The target was a bacterial protein containing a thioredoxin-like fold. The site addressed by the binder, a nanobody, comprised one face of a helix, the neighbouring strand and the adjoining loops.

Target sequence: MKKIQVLGPGCAKCSQTAEMITAAALKQKVEVEVTKVTDLKVMLSFGILSTPAVVVEGTLVHSGSVPKLEQILDWLKPYPLRRPLVRLRPC

Starting nanobody: QVQLQESGGGLVQAGGSLRLSCAASGRTFSISVMGWFRQAPGTEREFVAAIIVRDGSPYYADSVKGRFTISIDKAKNTVYLQMNSLKPEDTAVYYCAAVTFEYDKPEEKYWGQGTQVTVSS

Co-folded model of the target and the binder:
């Protein structure tokens, strides 16, 4: 199961991003846990300057726009090669 | 919570059509994605189609693209699956699914009880 966080202040673009990730994961048969996160401390911990932002398994992979479907599909691949450089902090 | 009730299943000859319905009740305001899955005996549950409630964007499995159409009636909290050009391979129990979001909580998934679709040759 992949844990995916969509960070932002609760705007329409943040909701759109979370919905797109969920729908794509359903199609690809990828088990995901998508959370929409508004906590400012979490956003600051990743150094986020613009939203919506996407964090996959503790790694910031996207910020500043609604991602394209092809980007989302890359994040859903079953063998991610990237790992966080630091321990994932609990939300 | 969210409760899902499917209807519209049945027996149909190959080449025929059926329309499935799924009515959502309970805390429906938080439903963001709805969809359909199917499961034939001895197989894993398979994705069929999904729709984003907010803008109606559809997603389809390759095996049904061009034959099935997903749609939604937001006023009734009901999603539909129009199944055309049915094949015996489409025989399965069809399950409705819904995904809800609340801020700062993980998404939650809800499933219906299923409706049988049987396509005879």
């Amino acid at each position: 199961m992949k844990k995916i966080q969509v960070l932002g202040p609760g705007c329409a673009k943040c909701s759109q991003t979370a919905e797109m990730i969920t729908a794509a994961a359903l199609k690809q048969k990828v088990e995901v846990e998508v959370t929409k996160v508004t906590d400012l401390k979490v956003m600051l911990s990743f150094g986020i300057l613009s939203t919506p932002a996407v964090v996959v398994e503790g790694t910031l992979v996207h910020s500043g726009s609604v991602p394209k479907l092809e980007q989302i599909l890359d994040w859903l691949k079953p063998y991610p090669l990237r790992r966080p450089l630091v321990r994932l902090r609990p939300c | 919570q969210v409760q899902l009730q499917e209807s519209g299943g049945g027996l149909v000859q190959a080449g025929g059509s059926l329309r499935l319905s799924c009515a959502a009740s309970g805390r429906t305001f938080s439903i963001s994605v709805m969809g359909w899955f199917r499961q034939a005996p001895g197989t894993e549950r398979e994705f069929v189609a999904a729709i984003i409630v907010r803008d109606g964007s559809p997603y389809y499995a390759d095996s049904v693209k061009g034959r099935f159409t997903i749609s939604i009636d937001k006023a009734k909290n009901t999603v539909y699956l129009q199944m055309n050009s049915l094949k015996p391979e489409d025989t399965a129990v069809y399950y409705c699914a819904a995904v809800t979001f609340e801020y700062d909580k993980p998404e939650e998934k809800y499933w219906g009880q299923g409706t049988q679709v049987t396509v005879s040759s």

Every structure and binding effect described here was computed, not measured. Residues are numbered sequentially along each chain, without an antibody scheme. Each variant was made from and compared with the working design, the best up to that point.

The mutation V33D altered a CDR1 valine that lay against target Glu19 and Thr22. With it, the complex was predicted to be far less stable. No reliable binding pose emerged, plausibly because a partly buried carboxylate would repel Glu19.

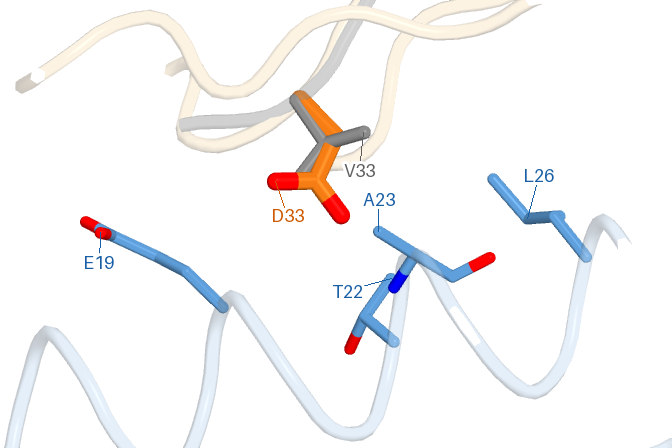
V33D overlaid on the earlier pose, with the old side chain gray, the new one orange, and target Glu19, Thr22, Ala23 and Leu26 blue. Only one of the repeated predictions is pictured each time, with dashes for its possible hydrogen bonds; the text counts only contacts that most of the models share.

In CDR3, K105W replaced a lysine that only grazed target Val34, Thr35 and Lys36. Predicted binding was severely impaired. The binder could not be placed with confidence, a result that the lysine's slight contacts did not explain.

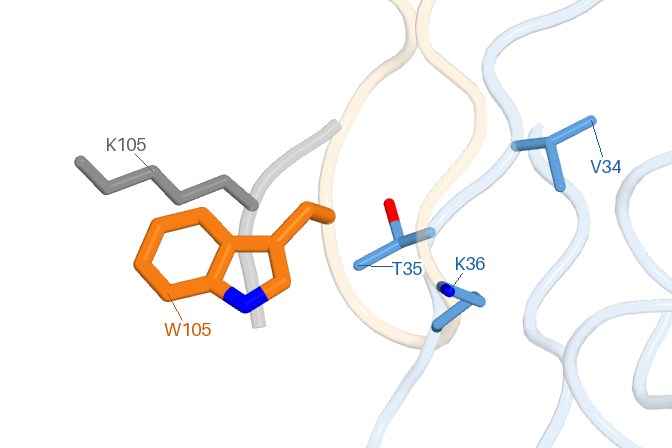
K105W overlaid on the earlier pose, beside target Val34, Thr35 and Lys36.

P106I changed the adjacent proline, which rested on target Glu33. This variant was computed to bind much more weakly than the working design. Its position was uncertain, and the proline ring may have been needed to hold CDR3 in shape.

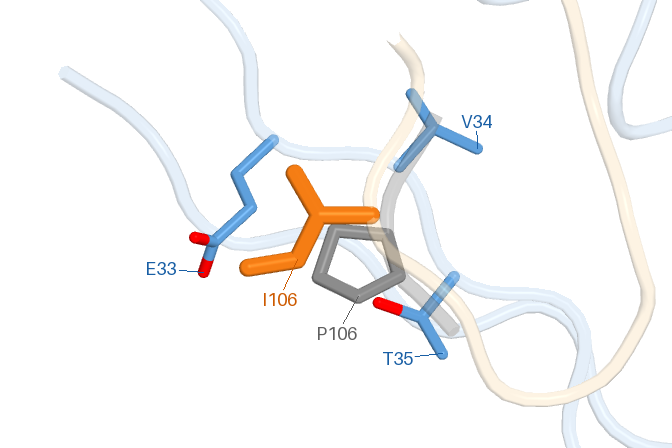
P106I beside target Glu33, Val34 and Thr35.

In CDR2, I52H exchanged an isoleucine that contacted Glu19 and Met20 of the target helix. As a result, predicted affinity fell sharply. No convincing complex was obtained, suggesting that a polar ring suited this patch less well than an aliphatic side chain.

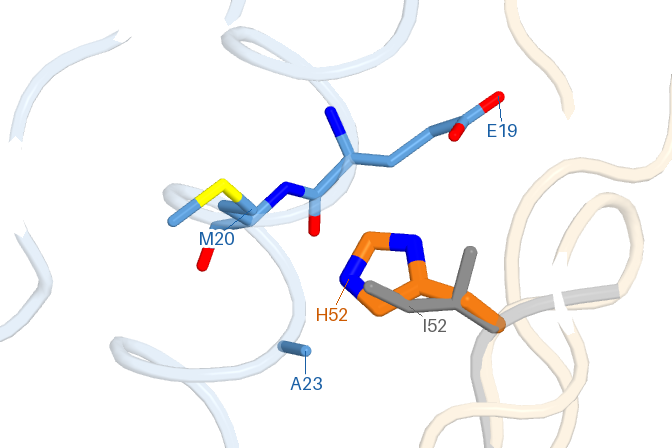
I52H overlaid on the earlier pose, near target Glu19, Met20 and Ala23.

D104W replaced a CDR3 aspartate that paired backbone to backbone with target Lys36 and hydrogen-bonded to both the backbone and side chain of target Thr38. In the model, it strongly disfavored complex formation. No dependable pose remained, perhaps because the bulky indole could not reproduce that close polar fit.

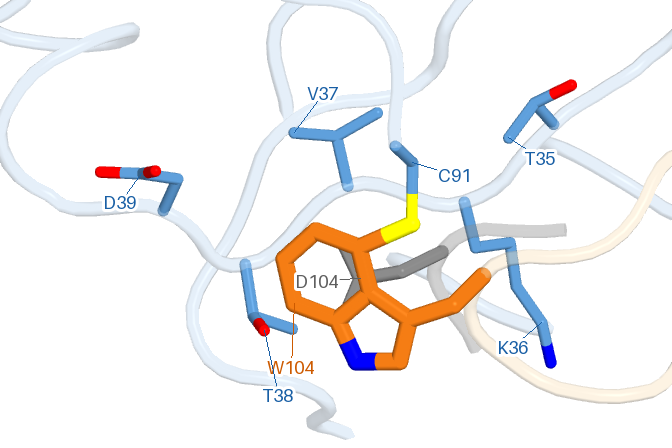
D104W near target Lys36, Val37, Thr38 and Asp39.

Y59L altered a CDR2 tyrosine lying against target Ala23 and Leu69. The variant was predicted to lower affinity greatly. Its contacts could not be assigned, but leucine probably lacked the reach and flat surface of the ring.

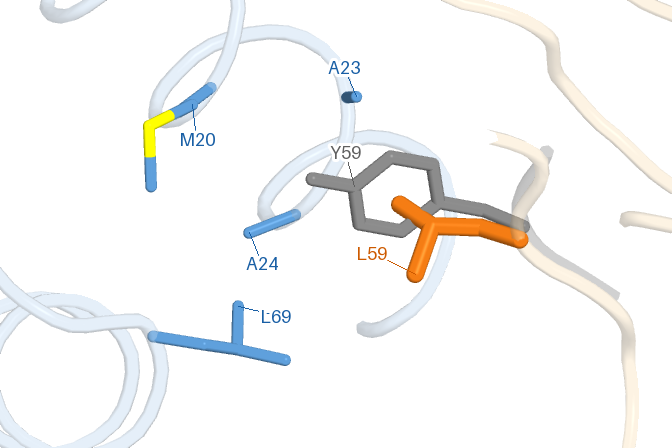
Y59L near target Met20, Ala23, Ala24 and Leu69.

D104N substituted an amide for the binder aspartate bonded to target Lys36 and Thr38. The resulting complex was predicted to be more stable, and this variant became the working design. Asparagine kept the same hydrogen bonds. The gain may therefore have come from removing a charge that was costly to bury, or that sat unfavorably near target Asp39.

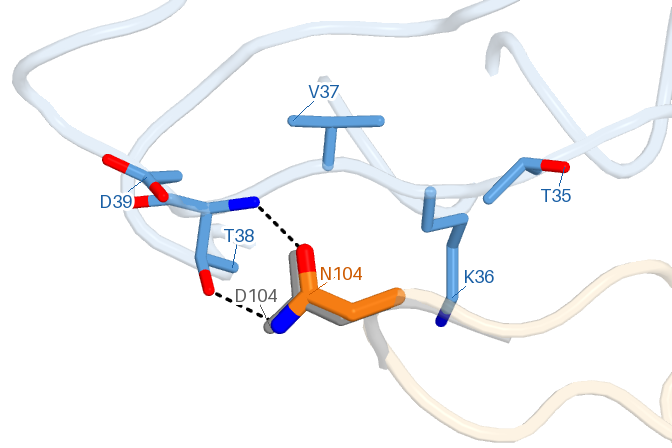
D104N beside target Lys36, Thr38 and Asp39.

S32L enlarged a CDR1 serine that touched target Glu19. Modelled binding was greatly impaired, and no clear pose was found. Leucine may have crowded the glutamate and screened its charge from water.

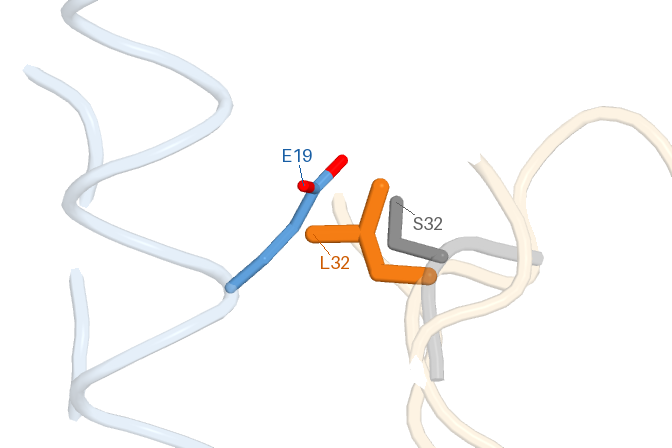
S32L beside target Glu19.

S32H replaced the same serine, next to target Glu19, with histidine. This binder was expected to bind more weakly than the working design. The histidine hydrogen-bonded to Glu19, which binder Phe101 now also touched, but the salt bridge from binder Glu44 to target Lys29 disappeared. Accommodating a larger residue apparently disturbed the wider interface.

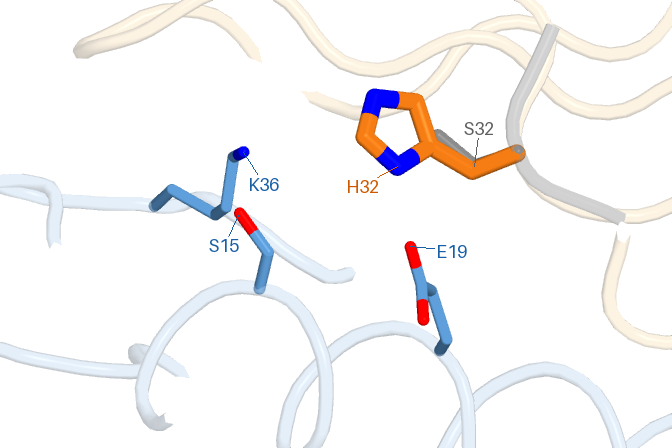
S32H with target Ser15, Glu19 and Lys36.

N104G removed the side chain of the binder asparagine that engaged target Lys36 and Thr38. Computed affinity decreased. Backbone pairing with Lys36 survived, but the bonds to Thr38 were lost, which probably outweighed a new hydrogen bond from binder Arg54 to target Ser15.

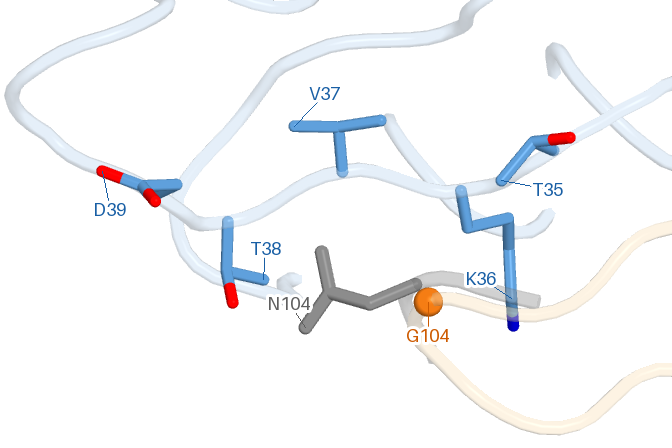
N104G near target Lys36, Val37 and Thr38.

E107D shortened a CDR3 glutamate that hydrogen-bonded to target Thr22 and lay against target Val34, pairing with its backbone. The mutation was predicted to favor complex formation and was carried forward, making D104N/E107D the working design. Aspartate gave up Thr22, kept the Val34 contacts and added a hydrogen bond to that residue's backbone. The new bond was not necessarily the cause, since relief from fitting the longer acidic side chain could also explain the gain.

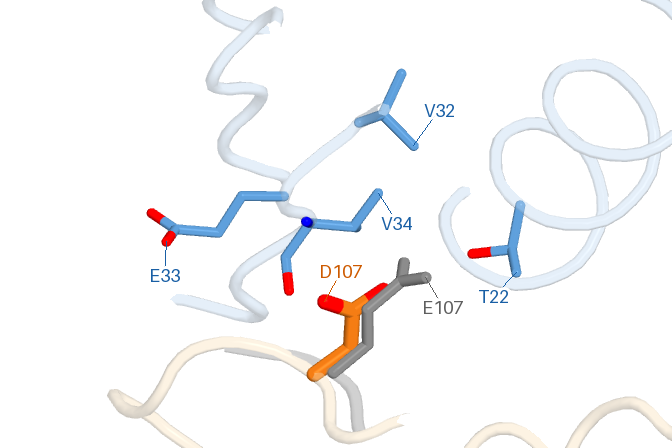
E107D with target Thr22, Val32, Glu33 and Val34.

I52N placed a small amide where the binder's isoleucine met target Glu19 and Met20. The variant was computed to be strongly affinity-lowering. As with histidine, no trustworthy pose resulted, which pointed to a need for nonpolar contact here.

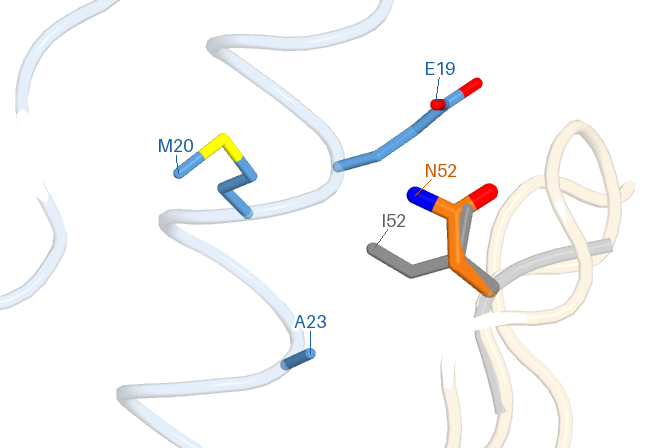
I52N overlaid on the earlier pose, beside target Glu19, Met20 and Ala23.

F101W enlarged a CDR3 ring nestled among target Ala18, Val34 and Lys36. With this mutation, the modelled complex was less stable. Tryptophan retained only the Lys36 contact, and binder Val33 lost touch with target Glu19. The indole seemed too large for the space between helix and strand.

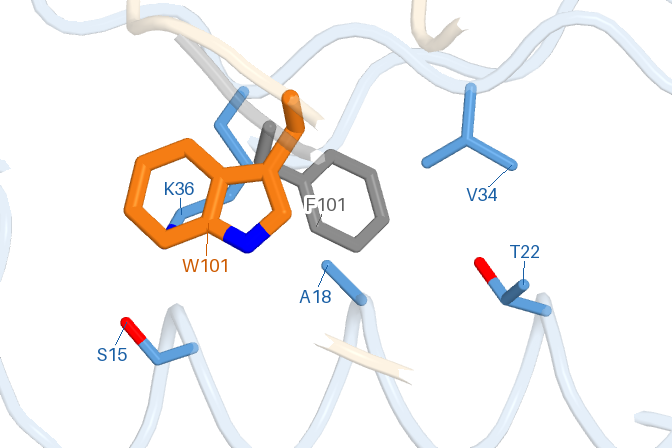
F101W among target Ala18, Thr22, Val34 and Lys36.

Y59F removed the hydroxyl from the binder tyrosine, which in the working design rested on target Ala23. Predicted binding was essentially unchanged, and tyrosine was retained. Phenylalanine contacted target Ala23, Ala24 and Leu69. Taken with Y59L, this suggested that the ring mattered more than its hydroxyl.

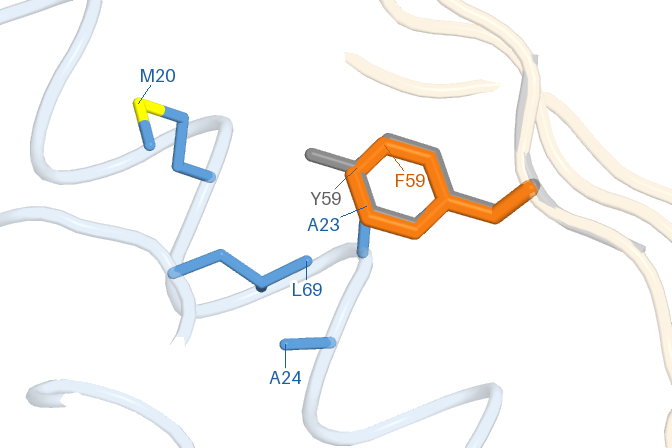
Y59F near target Ala23, Ala24 and Leu69.

P106N put a polar residue in place of the binder proline on target Glu33. The variant was predicted to bind more weakly than the working design. Asparagine still lay against Glu33 and formed hydrogen bonds with it and target Thr35, so the contacts alone did not explain the decline. Loss of proline's backbone restraint would fit both this result and P106I.

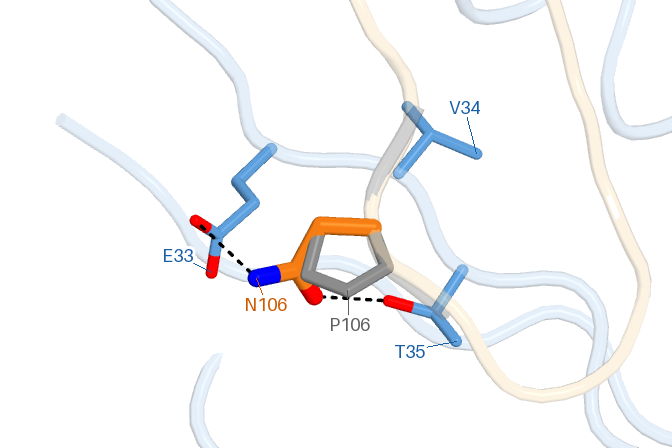
P106N beside target Glu33, Val34 and Thr35.

D107Y introduced an aromatic ring at the binder aspartate that touched target Val34 and bonded to its backbone. In the model, complex formation seemed largely unaffected, and the mutation was not adopted. Tyrosine kept the backbone pairing, spread over target Thr22, Val32, Glu33 and Val34, and hydrogen-bonded to the Val32 backbone. Binder Lys109 lost its own bond to that backbone, so gains and losses may have cancelled.

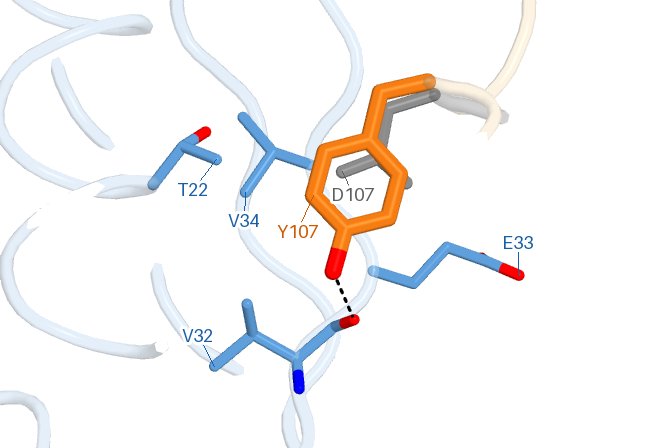
D107Y with target Thr22, Val32, Glu33 and Val34.

D107A trimmed the same aspartate, on target Val34, to a methyl side chain. The variant was predicted to roughly preserve affinity, and the working design stood. Alanine kept only the backbone pairing with Val34, and binder Lys109 again lost its bond to target Val32. The main chain thus appeared to do the essential work, implying that E107D had helped chiefly by removing glutamate.

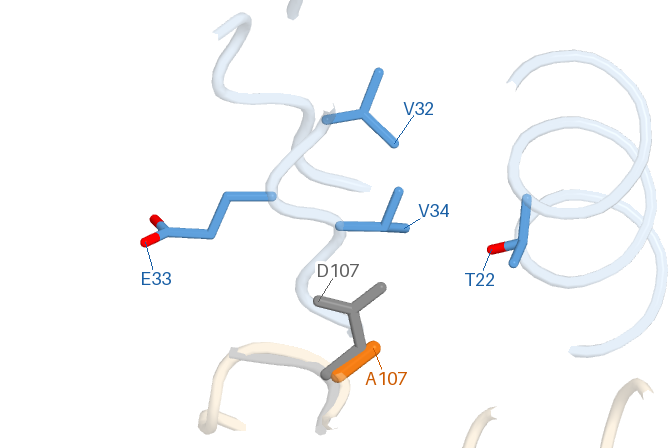
D107A near target Thr22, Val32, Glu33 and Val34.

K105R exchanged the binder lysine that brushed target Val34, Thr35 and Lys36 for arginine. Computed affinity held about steady, and lysine was kept. Arginine made the same marginal contacts. Given the tryptophan result, flexibility or positive charge may have mattered more here than direct contact.

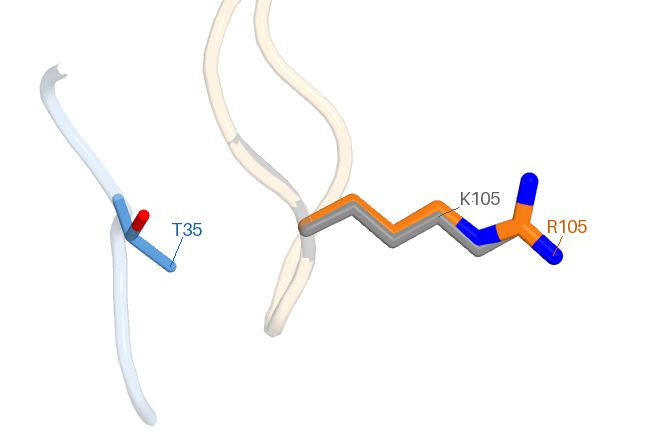
K105R beside target Thr35.

The best design overall was D104N/E107D, which had a confidently modelled interface and was predicted to bind far better than the starting nanobody.

Final sequence: QVQLQESGGGLVQAGGSLRLSCAASGRTFSISVMGWFRQAPGTEREFVAAIIVRDGSPYYADSVKGRFTISIDKAKNTVYLQMNSLKPEDTAVYYCAAVTFEYNKPDEKYWGQGTQVTVSS

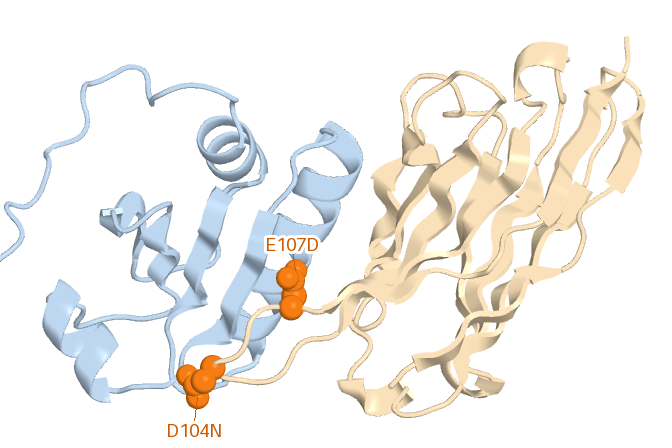
The final complex, with the target pale blue, the binder pale orange and the side chains changed by D104N/E107D as orange spheres.

Against the target helix, the predictions favored a binder with a small residue at position 32, aliphatic side chains at 33 and 52, and an aromatic ring at 59. Binder Phe37 and Phe47 also covered target Leu26, binder Arg54 formed a salt bridge with target Glu19, and binder Tyr103 reached the loop at target Gly10, although none of these was varied.

Along the target strand, the predictions favored a CDR3 whose backbone paired with target Val34 and Lys36. That loop was best served by phenylalanine at 101, a neutral amide at 104 to bond with target Thr38, lysine or arginine at 105, and proline at 106. At 107, aspartate, alanine and tyrosine did about equally well, and glutamate less well. The changes to avoid were an acid at 33, polar residues at 52, added bulk at 32, tryptophan at 101, 104 or 105, glycine at 104, and loss of the ring at 59 or 106.